Target, an anti-anti-sigma factor from Catenuloplanes (possibly a single domain of it): MKSEDGEGTIRLSISGDVDNDVAPALTDIIANAADQPGTGPIVVDLDRVSALTAAGIRALLEGRAAAERCDRPYRIVNVHDETAGHALRVSGLADIAEPVTVVHQRR

Starting binder, a 114-residue nanobody: QVQLVESGGGLVQVGGSLRLSCVVSGSFSSDSILGWYRQAPGKRREMVADIASDILIIYAGSVKGRFTISRDNAKKTSYLQMNNVKPEDTGVYYCRLVLSGVYWGQGTQVTVSS

A model of the two together, with the target as the first chain:
């Protein structure tokens, strides 16, 4: 969500299944965000993601590459293990993937 | 040929609301990316929001839950609902479409007065 975002941060909210139907648009929207003026992070918020397929993983990898070409930090946040966490670990994105923060567990 | 026409700009009081609309004529797809960008005098143009679908939405941090982008594919229209506007929201707001290429509207002026 947007509560912790600074002025230079660009946050992408995704919900539902991130699959072949969505992946090309996801790649494009991240790449376009990375091209924007400023150096704040690109934050991909997976809190509402129901499923993350191989195509979705590819799109996130391409998004990271785009952010890196523009010298922008790239974070994947609010990762739920049951929907996206495993896929991210086996795909080499674990180092930039942050698990969901449960407020009552993480004061 | 693709054309984008913005409407809804104008003068709004601090804390007020304004709704911008952008109608696309010509080629359009539900897979397209629609967005709103703004440029204040003396500043570079910045992204305000992009929407690829009802599940792929991106916002600049500066609009902190005050702005909502939406789209109506049947009407080929993008909307930007601006709530609780601030002086720093003043600028020219441009509609943007990414399809086979990148297309821009002519811009609509939003002026936030105290």
């Amino acid at each position: 969500m947007k509560s912790e975002d600074g002025e230079g941060t660009i946050r992408l909210s995704i919900s539902g299944d991130v699959d072949n139907d969505v992946a090309p648009a996801l790649t494009d929207i991240i790449a376009n965000a990375a091209d924007q003026p400023g150096t704040g992070p690109i934050v991909v918020d997976l809190d509402r993601v129901s499923a993350l397929t191989a195509a979705g993983i590819r799109a996130l990898l391409e998004g990271r590459a785009a952010a890196e070409r523009c010298d922008r930090p790239y974070r994947i946040v609010n990762v739920h293990d049951e929907t996206a966490g495993h896929a991210l670990r086996v795909s080499g994105l674990a180092d930039i993937a942050e698990p969901v923060t449960v407020v009552h567990q993480r004061r | 040929q693709v054309q984008l026409v913005e409407s809804g700009g104008g003068l709004v009081q601090v804390g007020g609301s304004l709704r911008l609309s952008c109608v696309v004529s010509g080629s359009f797809s539900s897979d397209s990316i629609l967005g709103w960008y703004r440029q204040a005098p003396g500043k570079r143009r910045e992204m305000v929001a992009d929407i690829a679908s009802d599940i792929l939405i991106i916002y600049a941090g500066s609009v902190k839950g005050r702005f909502t982008i939406s789209r109506d594919n049947a009407k080929k229209t993008s909307y930007l609902q601006m709530n609780n506007v601030k002086p720093e929201d003043t600028g020219v707001y441009y509609c943007r479409l990414v399809l086979s290429g990148v297309y821009w509207g002519q811009g609509t002026q939003v002026t936030v007065s105290s």

The site on the target combined a strand, I10 through S15, with a helical surface made of V22, A25, L26, D28, I29, N32 and A33. Loop residues T9, D21, Q36 and P37 lay around them. Nanobody positions are numbered sequentially along the chain, not by an antibody scheme.

All structures and binding effects here were computed, not measured. Each step mutated the best design so far, the incumbent, and was compared with it. The starting nanobody, which had no reliable placement on the target, was the first incumbent.

Step 1 combined I55M in CDR2 with R96V in CDR3, and the variant was predicted to bind more weakly. It traded a branched side chain for a flexible one and removed a positive charge. Neither parent nor variant docked convincingly, so no contacts could explain the difference.

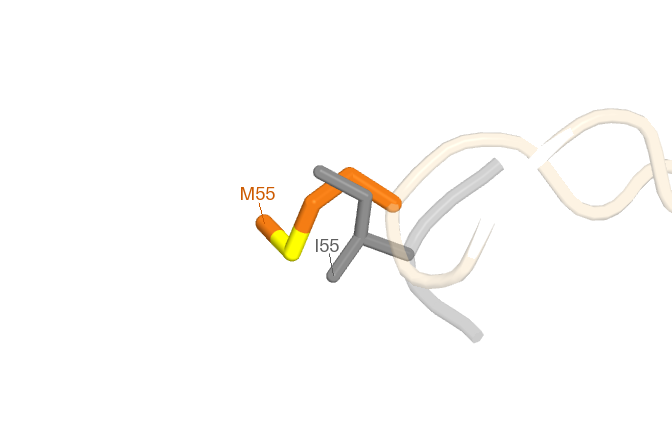
I55M, with the old side chain in gray and the new one in orange; target residues, blue in these close-ups, are too distant to appear. Dashes in these pictures mark polar contacts in a single prediction; the discussion ignores those that don't recur across predictions.

Step 2, I58G with R96E, was predicted to be deleterious. It stripped a CDR2 side chain and reversed the CDR3 charge. The binding mode stayed undefined, and the two effects could not be separated.

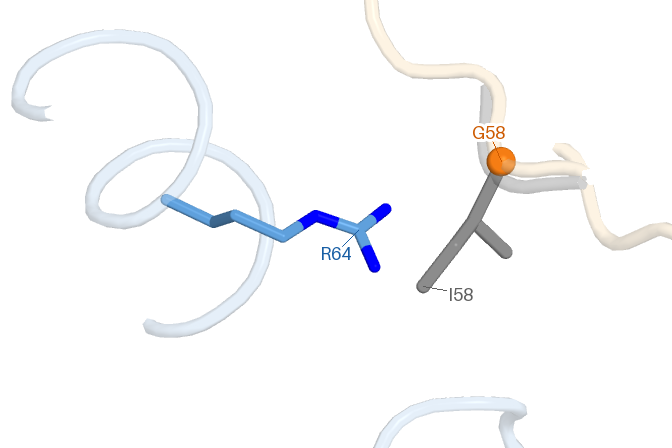
I58G in the variant's pose, with target R64.

Step 3 paired L56S with R96K, and predicted affinity was lower. The positive charge survived this time, while a CDR2 leucine became small and polar. Again there was no trustworthy interface to interpret.

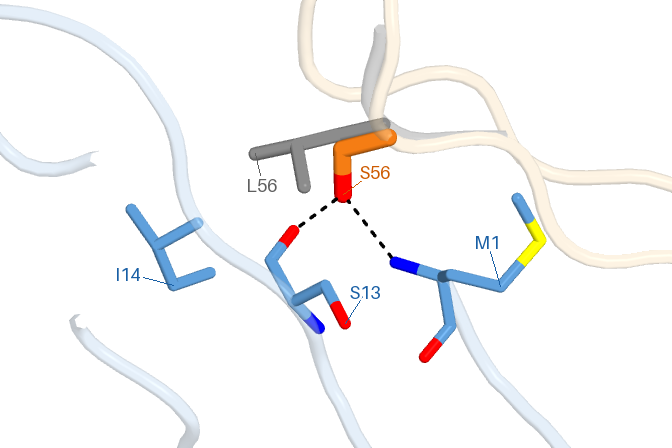
L56S in the variant's pose, with target M1, S13 and I14.

In step 4, I57N alone made the modelled interaction weaker. An amide replaced a hydrophobic CDR2 side chain, but with the nanobody's position still uncertain, the cause was unclear.

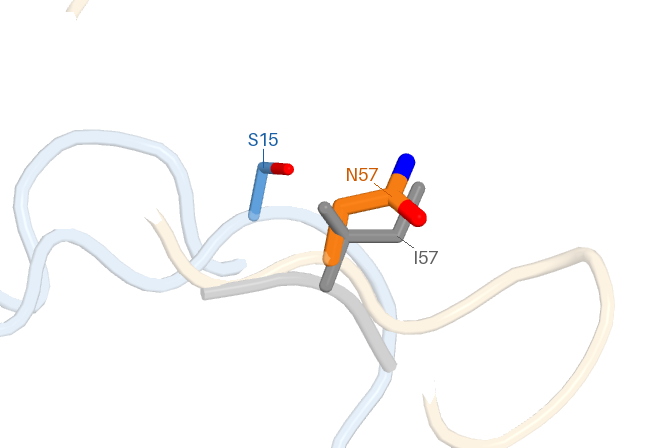
I57N in the variant's pose, with target S15.

Step 5, I55L, was predicted to destabilize the complex. Leucine differs from isoleucine only in where it branches, and with neither version settling on the target, contacts offered no explanation.

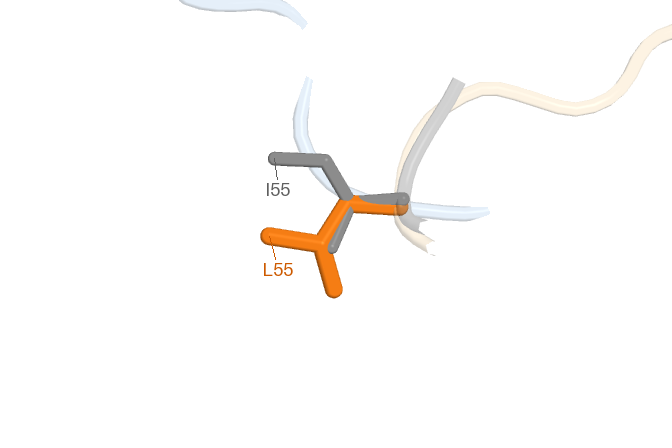
I55L, with no target residue near enough to draw.

Step 6 brought L56A and R96L together, and the pair was predicted to bind more weakly. One side chain shrank and the other lost its charge, without a definite pose emerging. The starting sequence remained the incumbent.

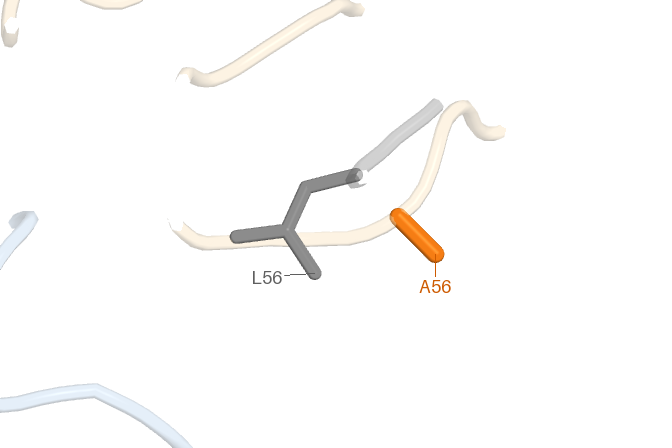
L56A, with no target residue within drawing range.

Step 7, I58V in CDR2, was predicted to bind far more tightly and became the incumbent. The nanobody now had a well-defined pose, with V58 nestled between L12 on the target's strand and I29 on its helix. Valine keeps isoleucine's strand-friendly branching with one carbon fewer, so a plausible reading is that this hydrophobic space had little room to spare.

In this pose, binder I55, I57 and Y59 made backbone hydrogen bonds to target S15, S13 and R11 respectively, the pattern of an antiparallel strand pair. Binder L56 lay against the neighboring hydrophobic surface, while binder D50 and R96 hydrogen-bonded to target N32.

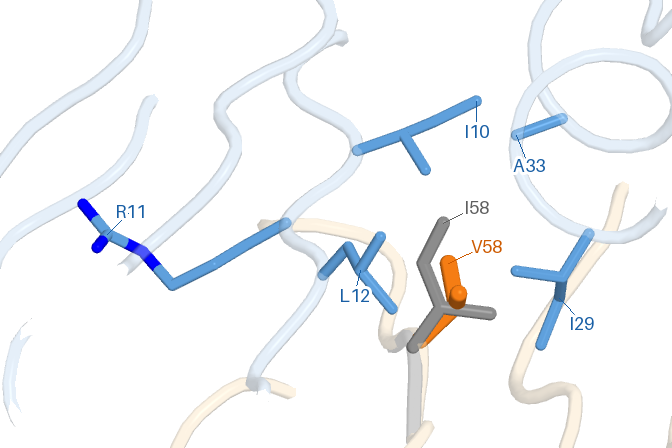
I58V, with target I10, R11, L12, I29 and A33.

Step 8, I57E, was predicted to be neutral, and the incumbent stayed. The pose moved nonetheless. The backbone of binder position 57 switched from target S13 to S15, and binder Y59 now paired with S13, a slip of two residues along the strand.

Binder I33 gained contact with target A25, and V58 with I14. In exchange, binder M47 left target I10 and Q36, and D50 lost its bond to N32. Gains and losses apparently balanced. Position 57 bonded through its main chain in both poses, which may be why a charge was tolerated there.

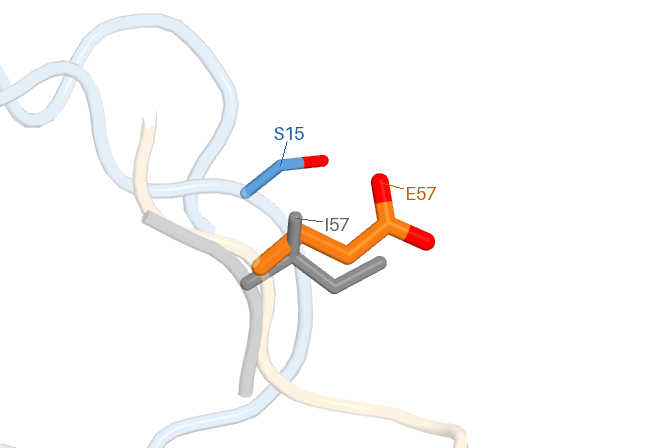
I57E in the variant's pose, with target S15.

With L56T and Y59L in step 9, predicted affinity was far lower and the defined pose disappeared. Binder L56 had covered target I14, V22, A25 and L26, a greasy patch that a shorter, polar threonine would probably fill poorly. Y59 had supplied the backbone bond to target R11. Either mutation, or both, could have been responsible.

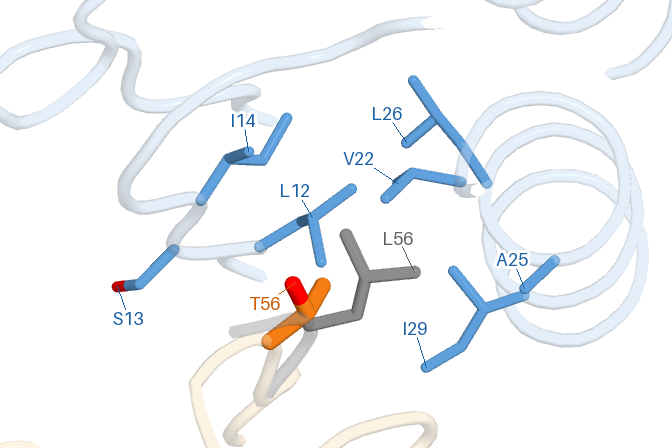
L56T overlaid on the incumbent's pose, with target L12, S13, I14, V22, A25, L26 and I29.

Step 10, D50T in CDR2, made the modelled interaction much weaker. Aspartate had rested on target I29 and hydrogen-bonded to N32, whereas threonine kept only the I29 contact. The strand slipped as in step 8, pairing binder I57 with target S15 and Y59 with S13, and bringing V58 onto I14. Framework M47 lost target I10 and Q36, and framework Y37 lost its own bond to N32.

A similar slip had been predicted to cost nothing in step 8, so the movement alone was an unlikely cause. The wider loss of hydrogen bonding around N32 may have mattered more.

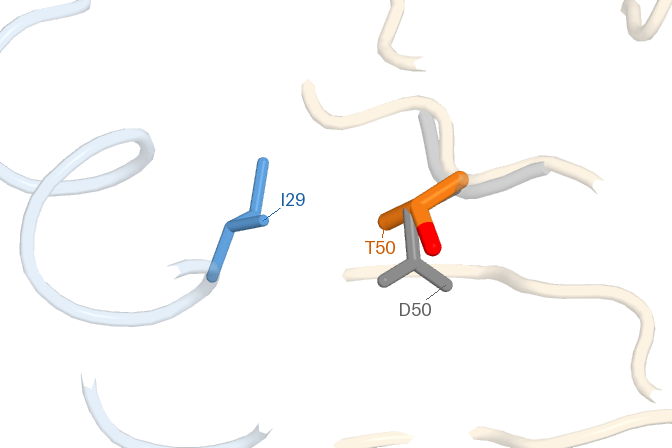
D50T in the variant's pose, with target I29.

Step 11 combined I55F with R96E and was predicted to be strongly deleterious. Binder I55 had bonded to the backbone of target S15 and leaned on S15 and V22, while R96 had hydrogen-bonded to N32. The variant had no dependable pose. A phenyl ring might have crowded the end of the strand, and glutamate cannot donate hydrogen bonds as arginine does, but neither effect was isolated.

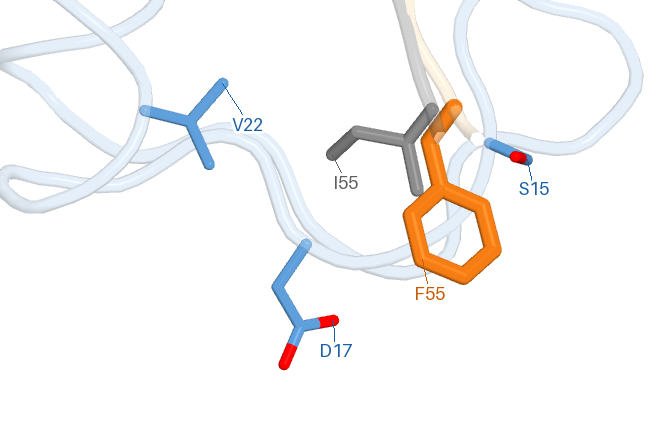
I55F overlaid on the incumbent's pose, with target S15, D17 and V22.

Step 12, D50Y with L56G, was predicted to destabilize the complex severely. A bulky ring replaced the small acid beside target I29 and N32, and glycine removed the side chain covering I14, V22, A25 and L26. With both the polar and hydrophobic parts of the interface altered, the nanobody no longer docked convincingly.

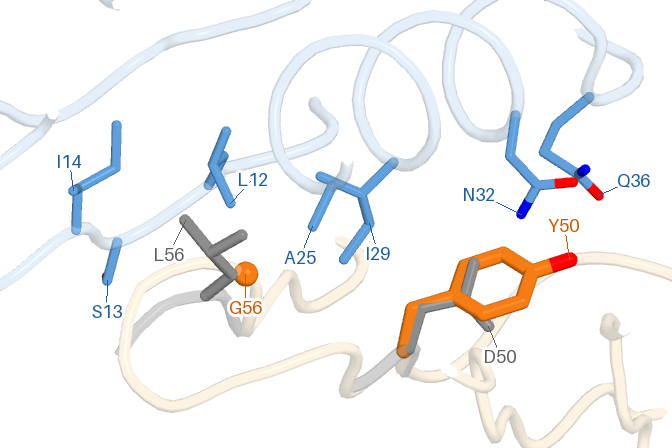
L56G and D50Y overlaid on the incumbent's pose, with target L12, S13, I14, A25, I29, N32 and Q36.

In step 13, D31S in CDR1 left predicted affinity essentially unchanged and was not kept. Neither aspartate nor serine touched the target consistently, which fits a position whose charge mattered little to the interface.

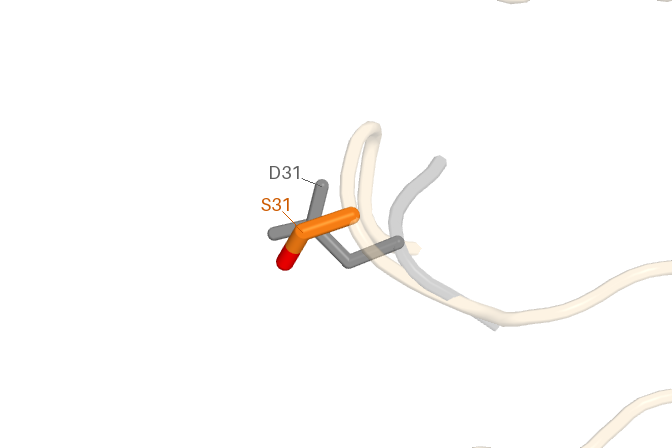
D31S, with no target residue close enough to show.

Step 14, I55V, was predicted to bind more weakly. Isoleucine had held the backbone bond to target S15 and contacted V22, but valine only grazed S15, G16 and D17. The strand slipped again, putting binder I57 opposite target S15, V58 on I14 and I33 on A25. Binder M47 lost target I10 and Q36, and D50 lost its bond to N32.

The same trimming that was favored at position 58 was thus disfavored here. Since leucine had also fallen short in step 5, albeit on the starting sequence, isoleucine's particular shape may have mattered as well as its size.

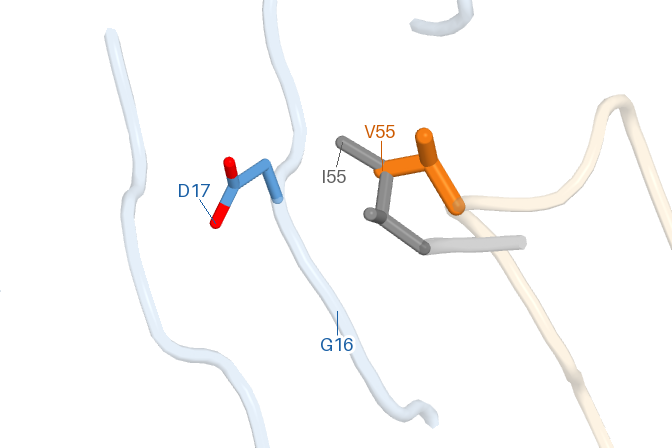
I55V in the variant's pose, with target G16 and D17.

Step 15 paired I33M in CDR1 with I57L in CDR2 and was predicted to be beneficial, so both mutations passed into the new incumbent. Binder I33 had contacted target D28 and I29, while methionine lay across I29 and N32. Its longer, flexible chain may have followed the helix surface better. L57 kept the same backbone bond to target S13. The visible change was at position 33, but neither mutation was tested alone, so the credit could not be divided.

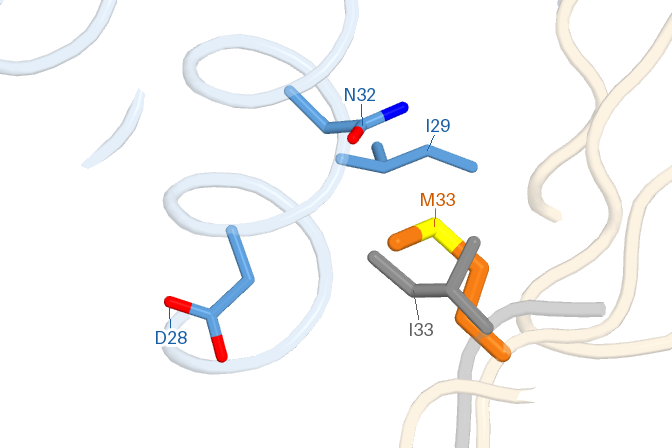
I33M, with target D28, I29 and N32.

Step 16, S53L in CDR2, made the modelled interaction stronger and was carried forward. Serine had made no lasting contact, whereas leucine reached target V22 and A25. Binder L56 already touched both, so the new side chain probably extended an existing hydrophobic cluster and shielded more of the helix from water.

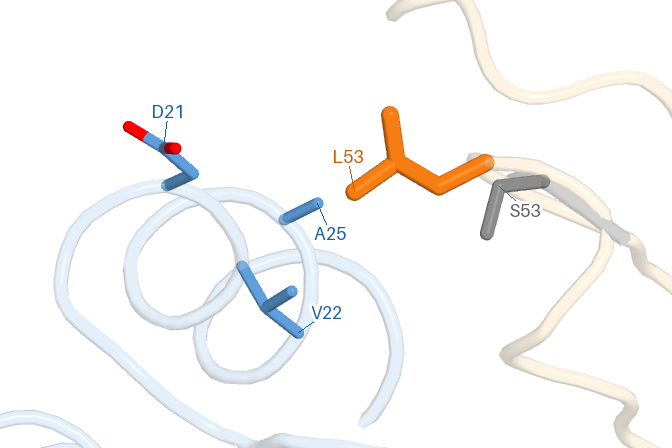
S53L, with target D21, V22 and A25.

With V58D in step 17, predicted affinity was much lower. Valine had sat against target L12 and I29, and the aspartate variant had no stable placement. Burying a carboxylate between hydrocarbon side chains costs its hydration and offers no partner in return, a likely reason for the loss.

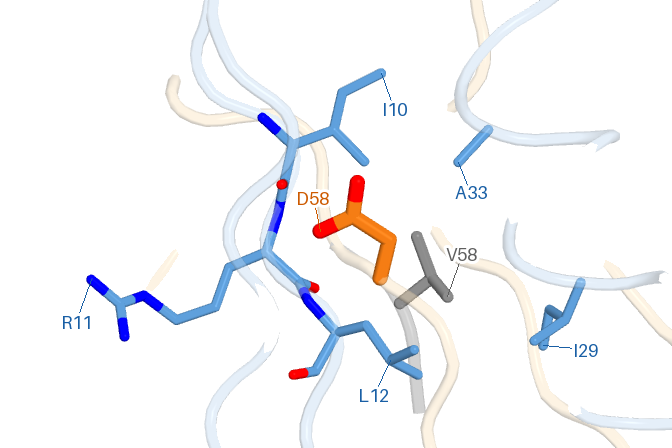
V58D overlaid on the incumbent's pose, with target I10, R11, L12, I29 and A33.

Step 18, Y59A, was predicted to bind far more weakly, and the pose again became uncertain. Tyrosine's contact had been a backbone hydrogen bond to target R11, which alanine could in principle also make, so the contacts did not explain the result. The ring may have supported the nanobody's own strand conformation.

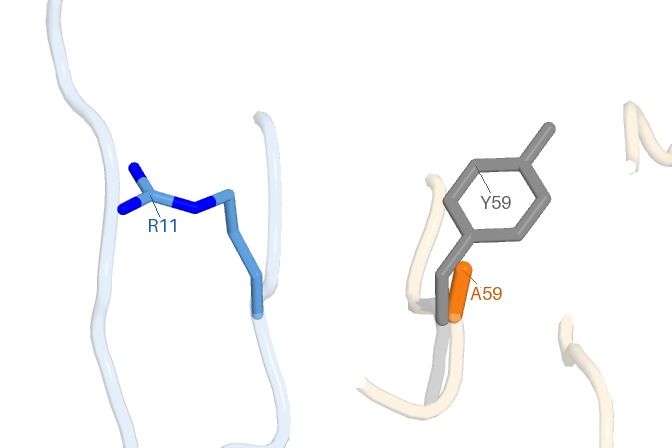
Y59A overlaid on the incumbent's pose, with target R11.

Step 19, D50K, was predicted to be highly deleterious. A long, positive side chain replaced the short acid that had touched target I29 and bonded to N32, and no clear binding mode remained. Together with the threonine and tyrosine variants, this suggested that aspartate's size and hydrogen-bond acceptors suited the spot especially well.

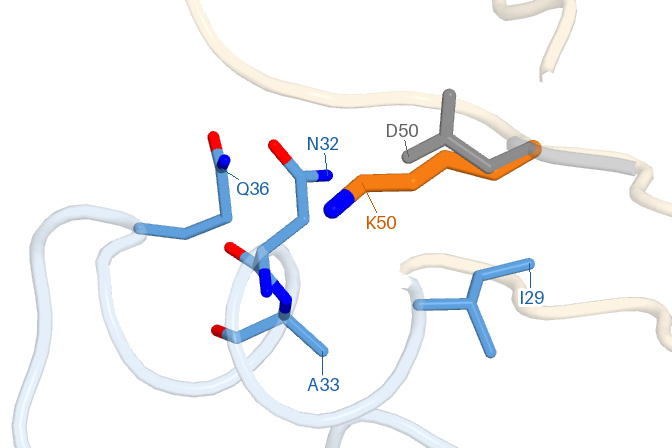
D50K overlaid on the incumbent's pose, with target I29, N32, A33 and Q36.

The best design overall was the step 16 incumbent, carrying I33M, S53L, I57L and I58V. It was predicted to bind far more tightly than the start, with a confidently modelled interface.

Its sequence: QVQLVESGGGLVQVGGSLRLSCVVSGSFSSDSMLGWYRQAPGKRREMVADIALDILLVYAGSVKGRFTISRDNAKKTSYLQMNNVKPEDTGVYYCRLVLSGVYWGQGTQVTVSS

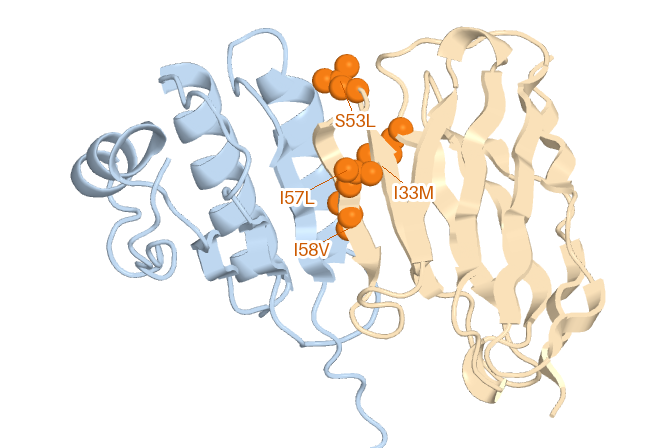
The final complex, with the target in pale blue, the binder in pale orange and the side chains that differ from the start as orange spheres.

For this target, the predictions favored a binder that paired with the exposed strand while covering the adjacent helix. Binder I55, L57, Y59 and framework G61 made backbone bonds to target S15, S13, R11 and T9 respectively. Position 57 accepted leucine or glutamate, the latter with a shifted pairing, but isoleucine was preferred at 55 and tyrosine at 59.

The hydrophobic surface called for aliphatic side chains of the appropriate size. Valine at binder position 58 fitted against target L12 and I29, and leucine at 53 covered V22 and A25. Binder L56 spanned target I14, V22, A25, L26 and I29, while M33 lay along D28, I29 and N32. Target N32 favored polar partners, namely binder D50, Y37 and R96, with Y37 also bonding to Q36 and M47 resting on I10 and Q36.

The predictions argued against a charge or extra bulk at 58, against trimming 55 or 59, and against replacing D50. Shrinking L56 or changing R96 also looked unfavorable, although those positions were only ever mutated alongside another.